The target was a DUF2325 domain-containing protein from Lachnospiraceae.

Target sequence: MSVVIVGGHDRMVSQYKKICKEHKCKVKVFTQMRADFCNQIGKPDAVILFTNTVSHKMVRCAVAEAEKNDAEIIRSHTSSQAALNKILSQICA

Starting minibinder: GNYVELEFIAEGFSEEEAREIEEALRPLIEELREKARRKGVKKIRIGVEDGVVFVDLMGMISQFIAAEELTRKNPEKAIRLIEELIREMIRDLQ

Co-folded model of the target and the binder:
């Protein structure tokens, strides 16, 4: 199971590692929104968008890339540990 | 010295095992370091820590997967998993 996380904060990455360890997911996290990041999303099984931390333009770019690759898209208005844990419990079950 | 700082972590391995793992990966680590340098990355952390195999381009992209118990006790398995993450990151940075 491979997951891409778009958004969140740099300081949360260590916490995201702990959560993903519990769910046995392979994860790539983009916490810095560079203009070219959509080319780096690849072909994950799911894309998690923390919409509270990204612009509408970045959301549209990530959604378009995910749809092109038939990835499941999950939006969350919060980027907390609890939010990620809930999402991963649903998609890694 | 280099502008890209490298930190290699091999939690759960002896000093000799950690050196073996890093040396086996050295050509790939140097390739990743050069690509990361071109993207403005200042520090890379690679290895096994807290039950996670990871490659972190600090401030840009983090990639990680839960480590199996056998990976923590098997240098060859650790090399293969870290290698997989490094090669994927190199492809992503092209």
């Amino acid at each position: 199971m491979s997951v891409v996380i778009v958004g969140g904060h740099d300081r949360m990455v260590s916490q995201y590692k702990k959560i993903c360890k519990e769910h046995k997911c392979k994860v790539k996290v983009f916490t810095q929104m560079r203009a070219d990041f959509c080319n780096q999303i690849g072909k994950p099984d799911a894309v998690i968008l923390f919409t509270n931390t990204v612009s509408h333009k970045m959301v549209r770019c990530a959604v378009a890339e995910a749809e092109k690759n038939d990835a499941e898209i999950i939006r969350s208005h919060t980027s907390s540990q609890a939010a990620l844990n809930k999402i991963l419990s649903q998609i890694c079950a | 010295g280099n502008y890209v700082e490298l930190e290699f972590i091999a939690e759960g391995f002896s000093e000799e095992e950690a050196r073996e793992i890093e040396e086996a990966l050295r050509p790939l680590i140097e390739e990743l370091r050069e690509k990361a340098r071109r993207k403005g990355v200042k520090k890379i952390r690679i290895g096994v820590e807290d039950g996670v195999v990871f490659v972190d381009l600090m401030g840009m992209i983090s990639q990680f997967i839960a480590a199996e118990e056998l990976t923590r006790k098997n240098p060859e398995k650790a090399i293969r998993l870290i290698e997989e993450l490094i090669r994927e990151m190199i492809r992503d940075l092209q």

Every structure and binding outcome below came from computation, not from experiment.

## Round 1: position 64

The first change was F to R at position 64, in binder strand 4. F64 lay against target Y16, K17, C20, V27 and V29, and paired backbones with V27. Against the target, the variant was predicted to perform far worse than the starting design, which stayed the reference. No reliable bound pose emerged, probably because a charged group suited this largely hydrophobic patch poorly.

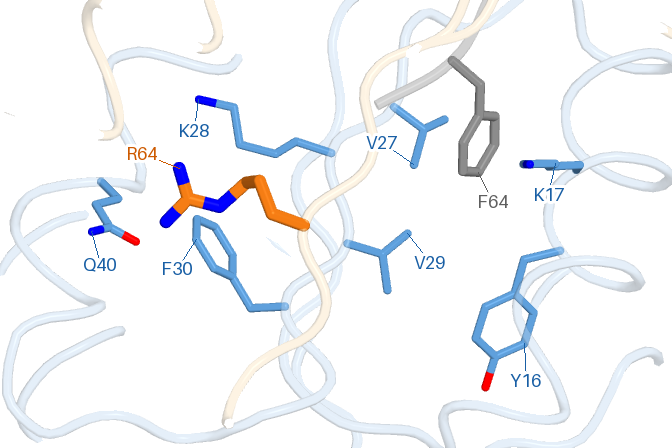
F to R at binder position 64, overlaid on the earlier pose, with the old side chain gray, the new one orange and target residues including Y16, K17 and V27 blue. In every panel, a dashed line is a polar contact in that particular model; the discussion ignores those that don't recur across predictions.

## Round 2: positions 54, 60 and 92

This round combined F to I at position 54 (strand 3), M to Y at position 60 (strand 4) and D to E at position 92 (helix 3). F54 had grazed target K17, M60 had rested on target R34, and D92 had formed a salt bridge with target K28. The combination was predicted to be favorable for binding and became the reference.

I54 now packed against target K17. Y60 kept the R34 contact and added backbone hydrogen bonds with target T31, while E92 kept the salt bridge and reached target Q40. Elsewhere, binder D50 gained a salt bridge to target K21, and binder K39 and R45 no longer sat near like charges. Better strand pairing and electrostatics may both have helped, but no single change could be credited.

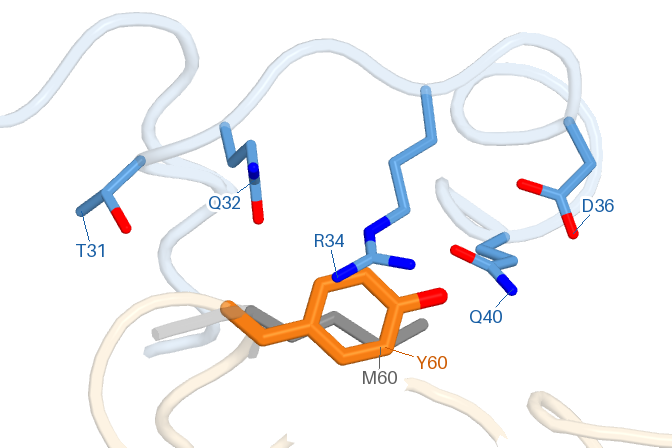
M to Y at binder position 60, with target T31, R34 and Q40.

## Round 3: position 92

Next came E to K at position 92, replacing the partner of target K28 and Q40. Placed in the reference, it shifted predicted binding very unfavorably. The binder found no convincing pose, likely because attraction to target K28 had become repulsion.

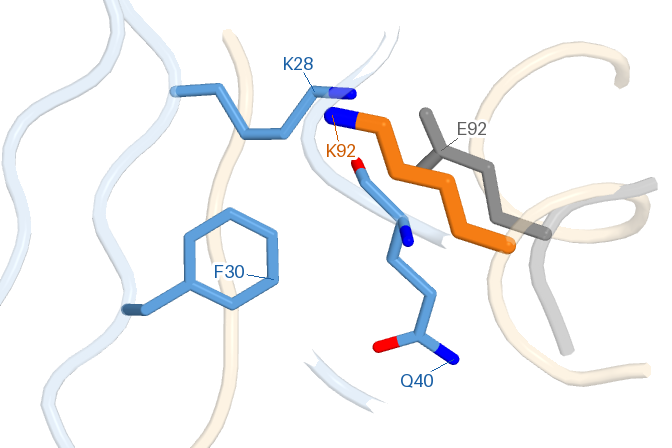
E to K at binder position 92, overlaid on the earlier pose, with target K28, F30 and Q40.

## Round 4: position 84

The change was E to Q at position 84, in helix 3, where the glutamate now only brushed target K26. Introduced into the reference, it produced a large loss in computed binding. Q84 still brushed K26, but binder Y60 lost its backbone pairing with target T31. Removing a negative charge near a lysine-rich surface may have mattered, though the local contacts did not explain so large a loss.

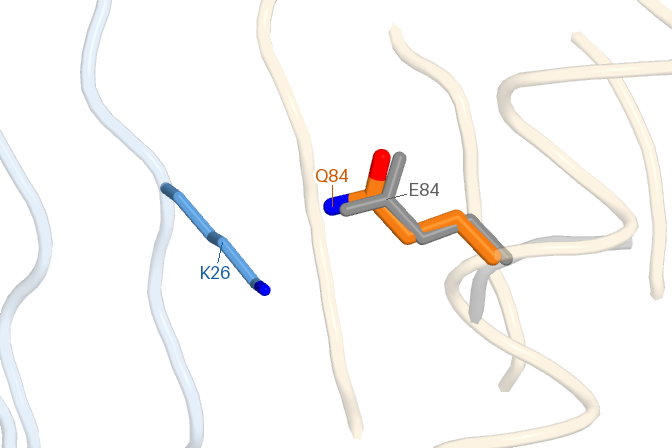
E to Q at binder position 84, with target K26.

## Round 5: position 66

This round tried A to V at position 66, in strand 4. A66 sat against target C20 and K24 and made a backbone hydrogen bond with target C25. With the change applied, contact with the target was expected to weaken sharply. No dependable pose remained, suggesting that valine's branched side chain fitted badly so near the target backbone.

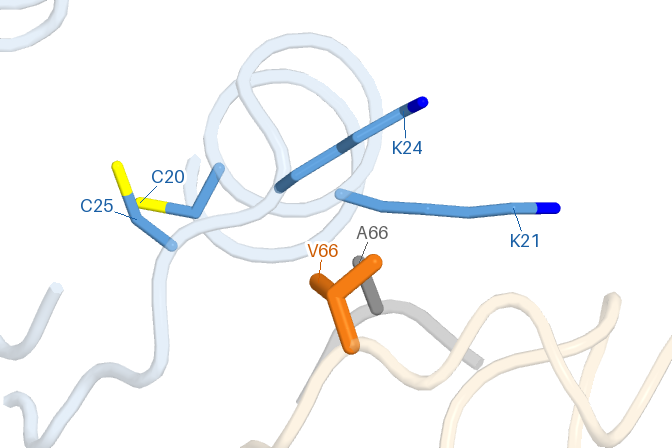
A to V at binder position 66, with target C20, K24 and C25.

## Round 6: position 64

F to R at position 64 returned, now in the round 2 design, where the ring touched target V13, Y16, K17 and C20. In the prediction, this variant performed far worse than the reference. It again lacked a credible pose, so the round 2 changes apparently could not offset a charge in this patch.

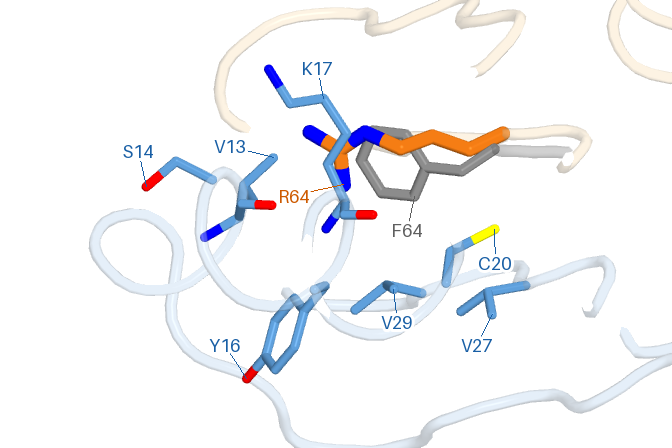
F to R at binder position 64, overlaid on the earlier pose, with target V13, Y16, K17 and C20.

## Round 7: positions 66, 84 and 88

The changes were A to I at position 66, E to A at position 84 and E to D at position 88. A66 contacted target C20, K24 and C25, E84 skimmed target K26, and E88, in helix 3, formed salt bridges with target K26 and K28. The set was predicted to be strongly unfavorable for binding, leaving no trustworthy pose. Crowding at 66, lost charge at 84 or shorter reach at 88 could each have contributed.

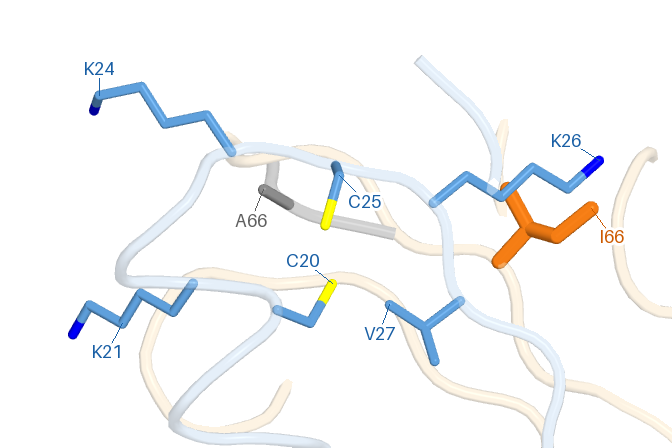
A to I at binder position 66, overlaid on the earlier pose, with target C20, K24 and C25.

## Round 8: positions 52, 64 and 88

This round combined V to T at position 52, F to A at position 64 and E to H at position 88. V52, in strand 3, leaned on target K17 and K21, F64 filled the hydrophobic patch, and E88 bridged target K26 and K28. Placed in the reference, the changes shifted modelled binding far downward. The binder could not be placed reliably. Losing the ring was a plausible cause, but could not be separated from the other changes.

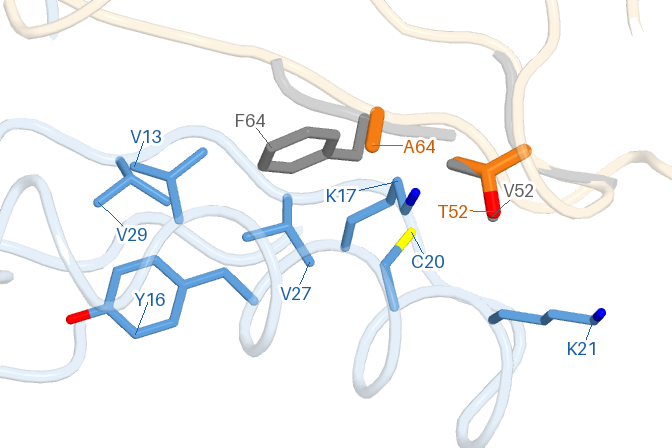
F to A at binder position 64 and V to T at position 52, overlaid on the earlier pose, with target Y16, K17, C20 and K21.

## Round 9: position 56

D to E at position 56 lengthened a strand 3 residue that only just reached target V13. Introduced into the reference, it produced a large predicted loss in binding, with no well-defined pose. So faint a contact did not explain the result.

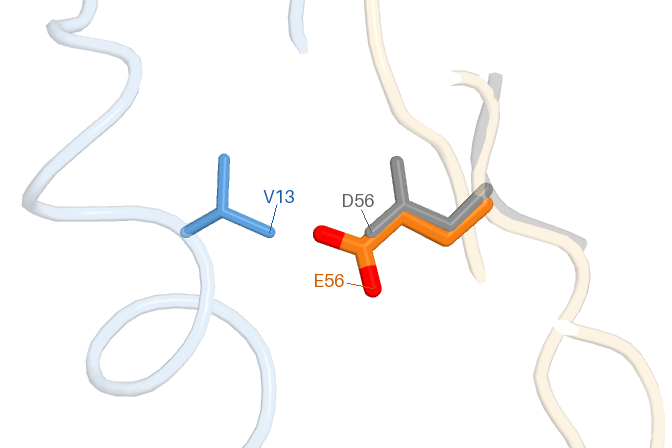
D to E at binder position 56, overlaid on the earlier pose, with target V13.

## Round 10: position 92

E to L at position 92 put a hydrophobic residue where glutamate had met target K28 and Q40. With it applied, contact with the target was expected to weaken greatly. No reliable pose was found. Since neutral leucine failed as lysine had, the salt bridge itself probably mattered.

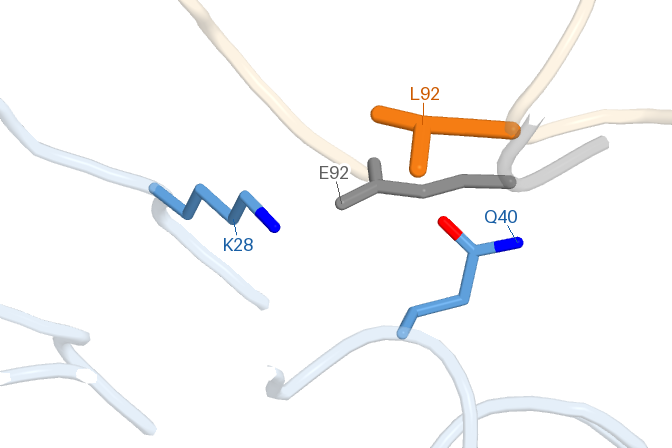
E to L at binder position 92, with target K28 and Q40.

## Round 11: position 66

A to P at position 66 replaced the alanine that touched target C20 and K24 and hydrogen-bonded to target C25. Against the target, this variant was predicted to perform better than the reference, and took its place. Proline, which has no backbone NH, gave up the hydrogen bond but nestled against all three residues. Its compact ring may have fitted where valine's branches did not, while also stiffening the backbone.

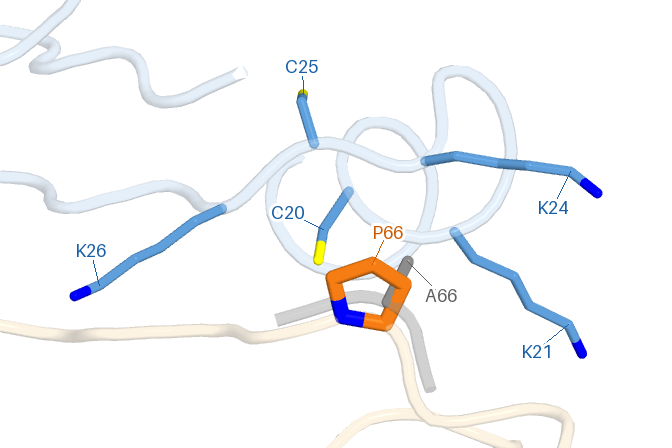
A to P at binder position 66, with target C20, K24 and C25.

## Round 12: position 62

Next was S to W at position 62, in strand 4, where serine paired backbones with target V29. The change was computed to be highly unfavorable for binding. No convincing pose survived, perhaps because the bulky indole kept the strands apart.

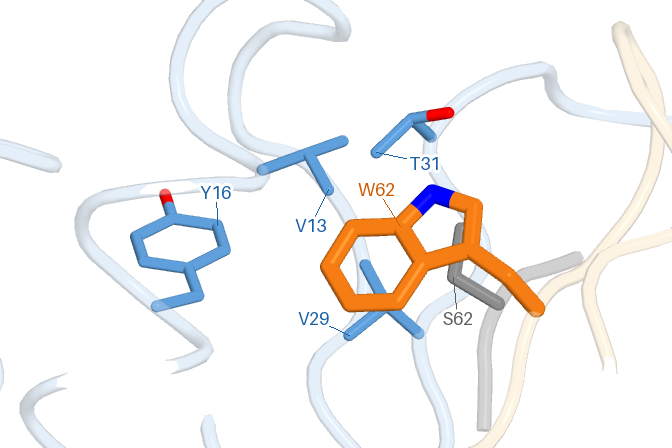
S to W at binder position 62, with target V13, Y16, V29 and T31.

## Round 13: position 50

D to E at position 50 altered a loop residue that held target K21 through a salt bridge and a backbone hydrogen bond. Placed in the reference, it left predicted binding about where it was, and was not kept. E50 retained the hydrogen bond but moved its salt bridge to target K17, apparently an even trade between lysines.

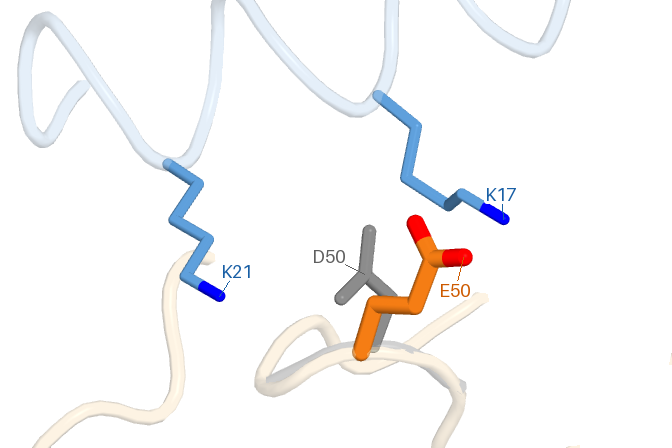
D to E at binder position 50, with target K17 and K21.

## Round 14: position 66

P to Q at position 66 replaced the ring lying against target C20, K24 and C25. Introduced into the reference, it produced a steep loss in modelled binding. There was no dependable pose, consistent with a site that accepts only compact residues.

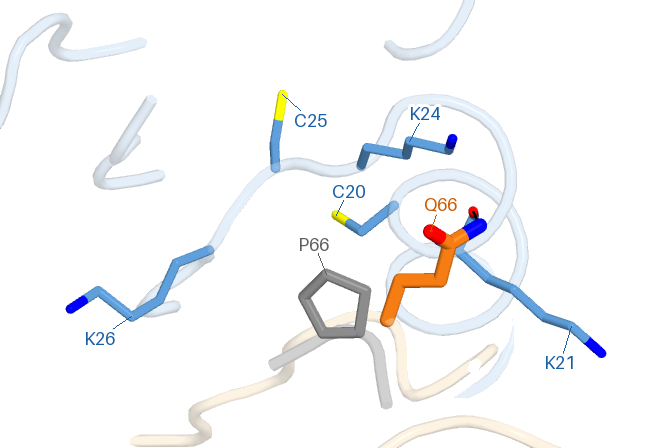
P to Q at binder position 66, with target C20, K24 and C25.

## Round 15: position 65

The change was I to W at position 65, a strand 4 residue resting on target K26. With it applied, contact with the target was expected to strengthen, and the variant became the reference. W65 still lay against K26, which gained a contact with binder P66 and lost its salt bridge to binder E88. Binder V52 also reached target C20. The broad indole may have covered the lysine's hydrocarbon stem better than isoleucine did.

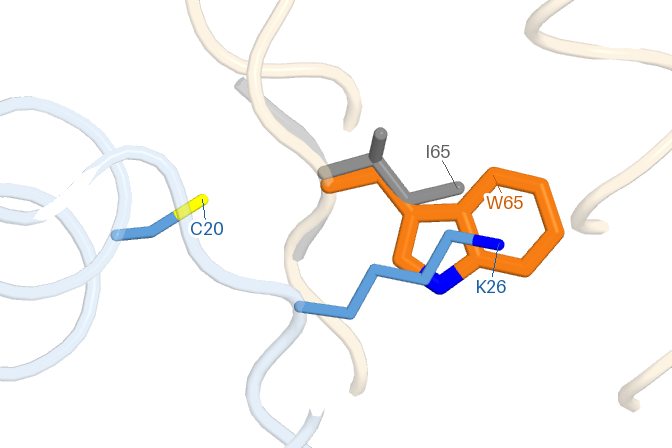
I to W at binder position 65, with target C20 and K26.

## Round 16: position 62

S to L at position 62 revisited the serine paired with target V29. The variant was predicted to perform far worse than the reference. L62 kept the pairing and added packing against target V13 and V29, and binder E68 gained a salt bridge to target K24. However, binder G59 and Y60 lost backbone hydrogen bonds with target T31, and binder I54 left target K17. The added bulk probably bought local contact at the expense of neighboring strand pairing.

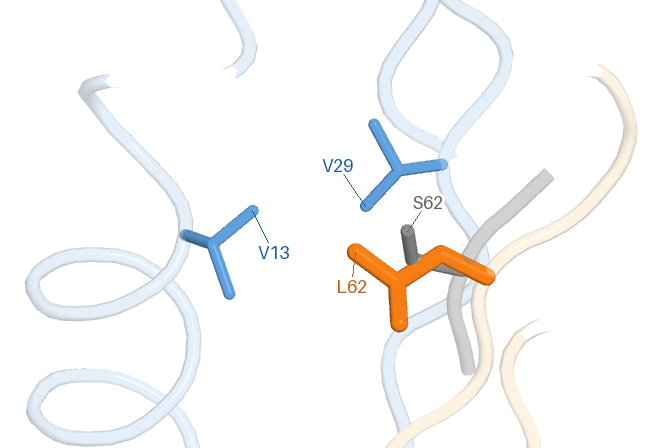
S to L at binder position 62, with target V13 and V29.

## What the predictions favored

The best design came from round 15 and was predicted to bind far better than the start, with a confidently modelled interface. It carried I54, Y60, W65, P66 and E92.

Final sequence: GNYVELEFIAEGFSEEEAREIEEALRPLIEELREKARRKGVKKIRIGVEDGVVIVDLMGYISQFWPAEELTRKNPEKAIRLIEELIREMIRELQ

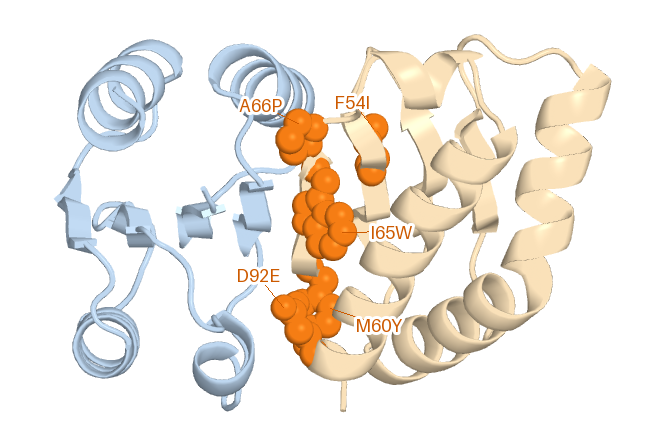
The final complex, with the target pale blue, the binder pale orange and side chains that differ from the start as orange spheres.

The predictions favored a binder strand pairing with target T31, V29 and V27 through positions 60, 62 and 64. Along that strand they preferred a small residue at 62, phenylalanine in the hydrophobic patch at 64, tryptophan over target K26 at 65 and compact proline at 66. Binder Y60 and I54 were supported only as part of a combination.

Around the strand, the target's lysines favored acidic partners, most clearly at binder position 92 and probably at 84, while either acid served at 50. The changes to avoid in the binder were arginine at 64, bulk at 62, long or branched side chains at 66, loss of the acid at 84 or 92 and, for unclear reasons, glutamate at 56.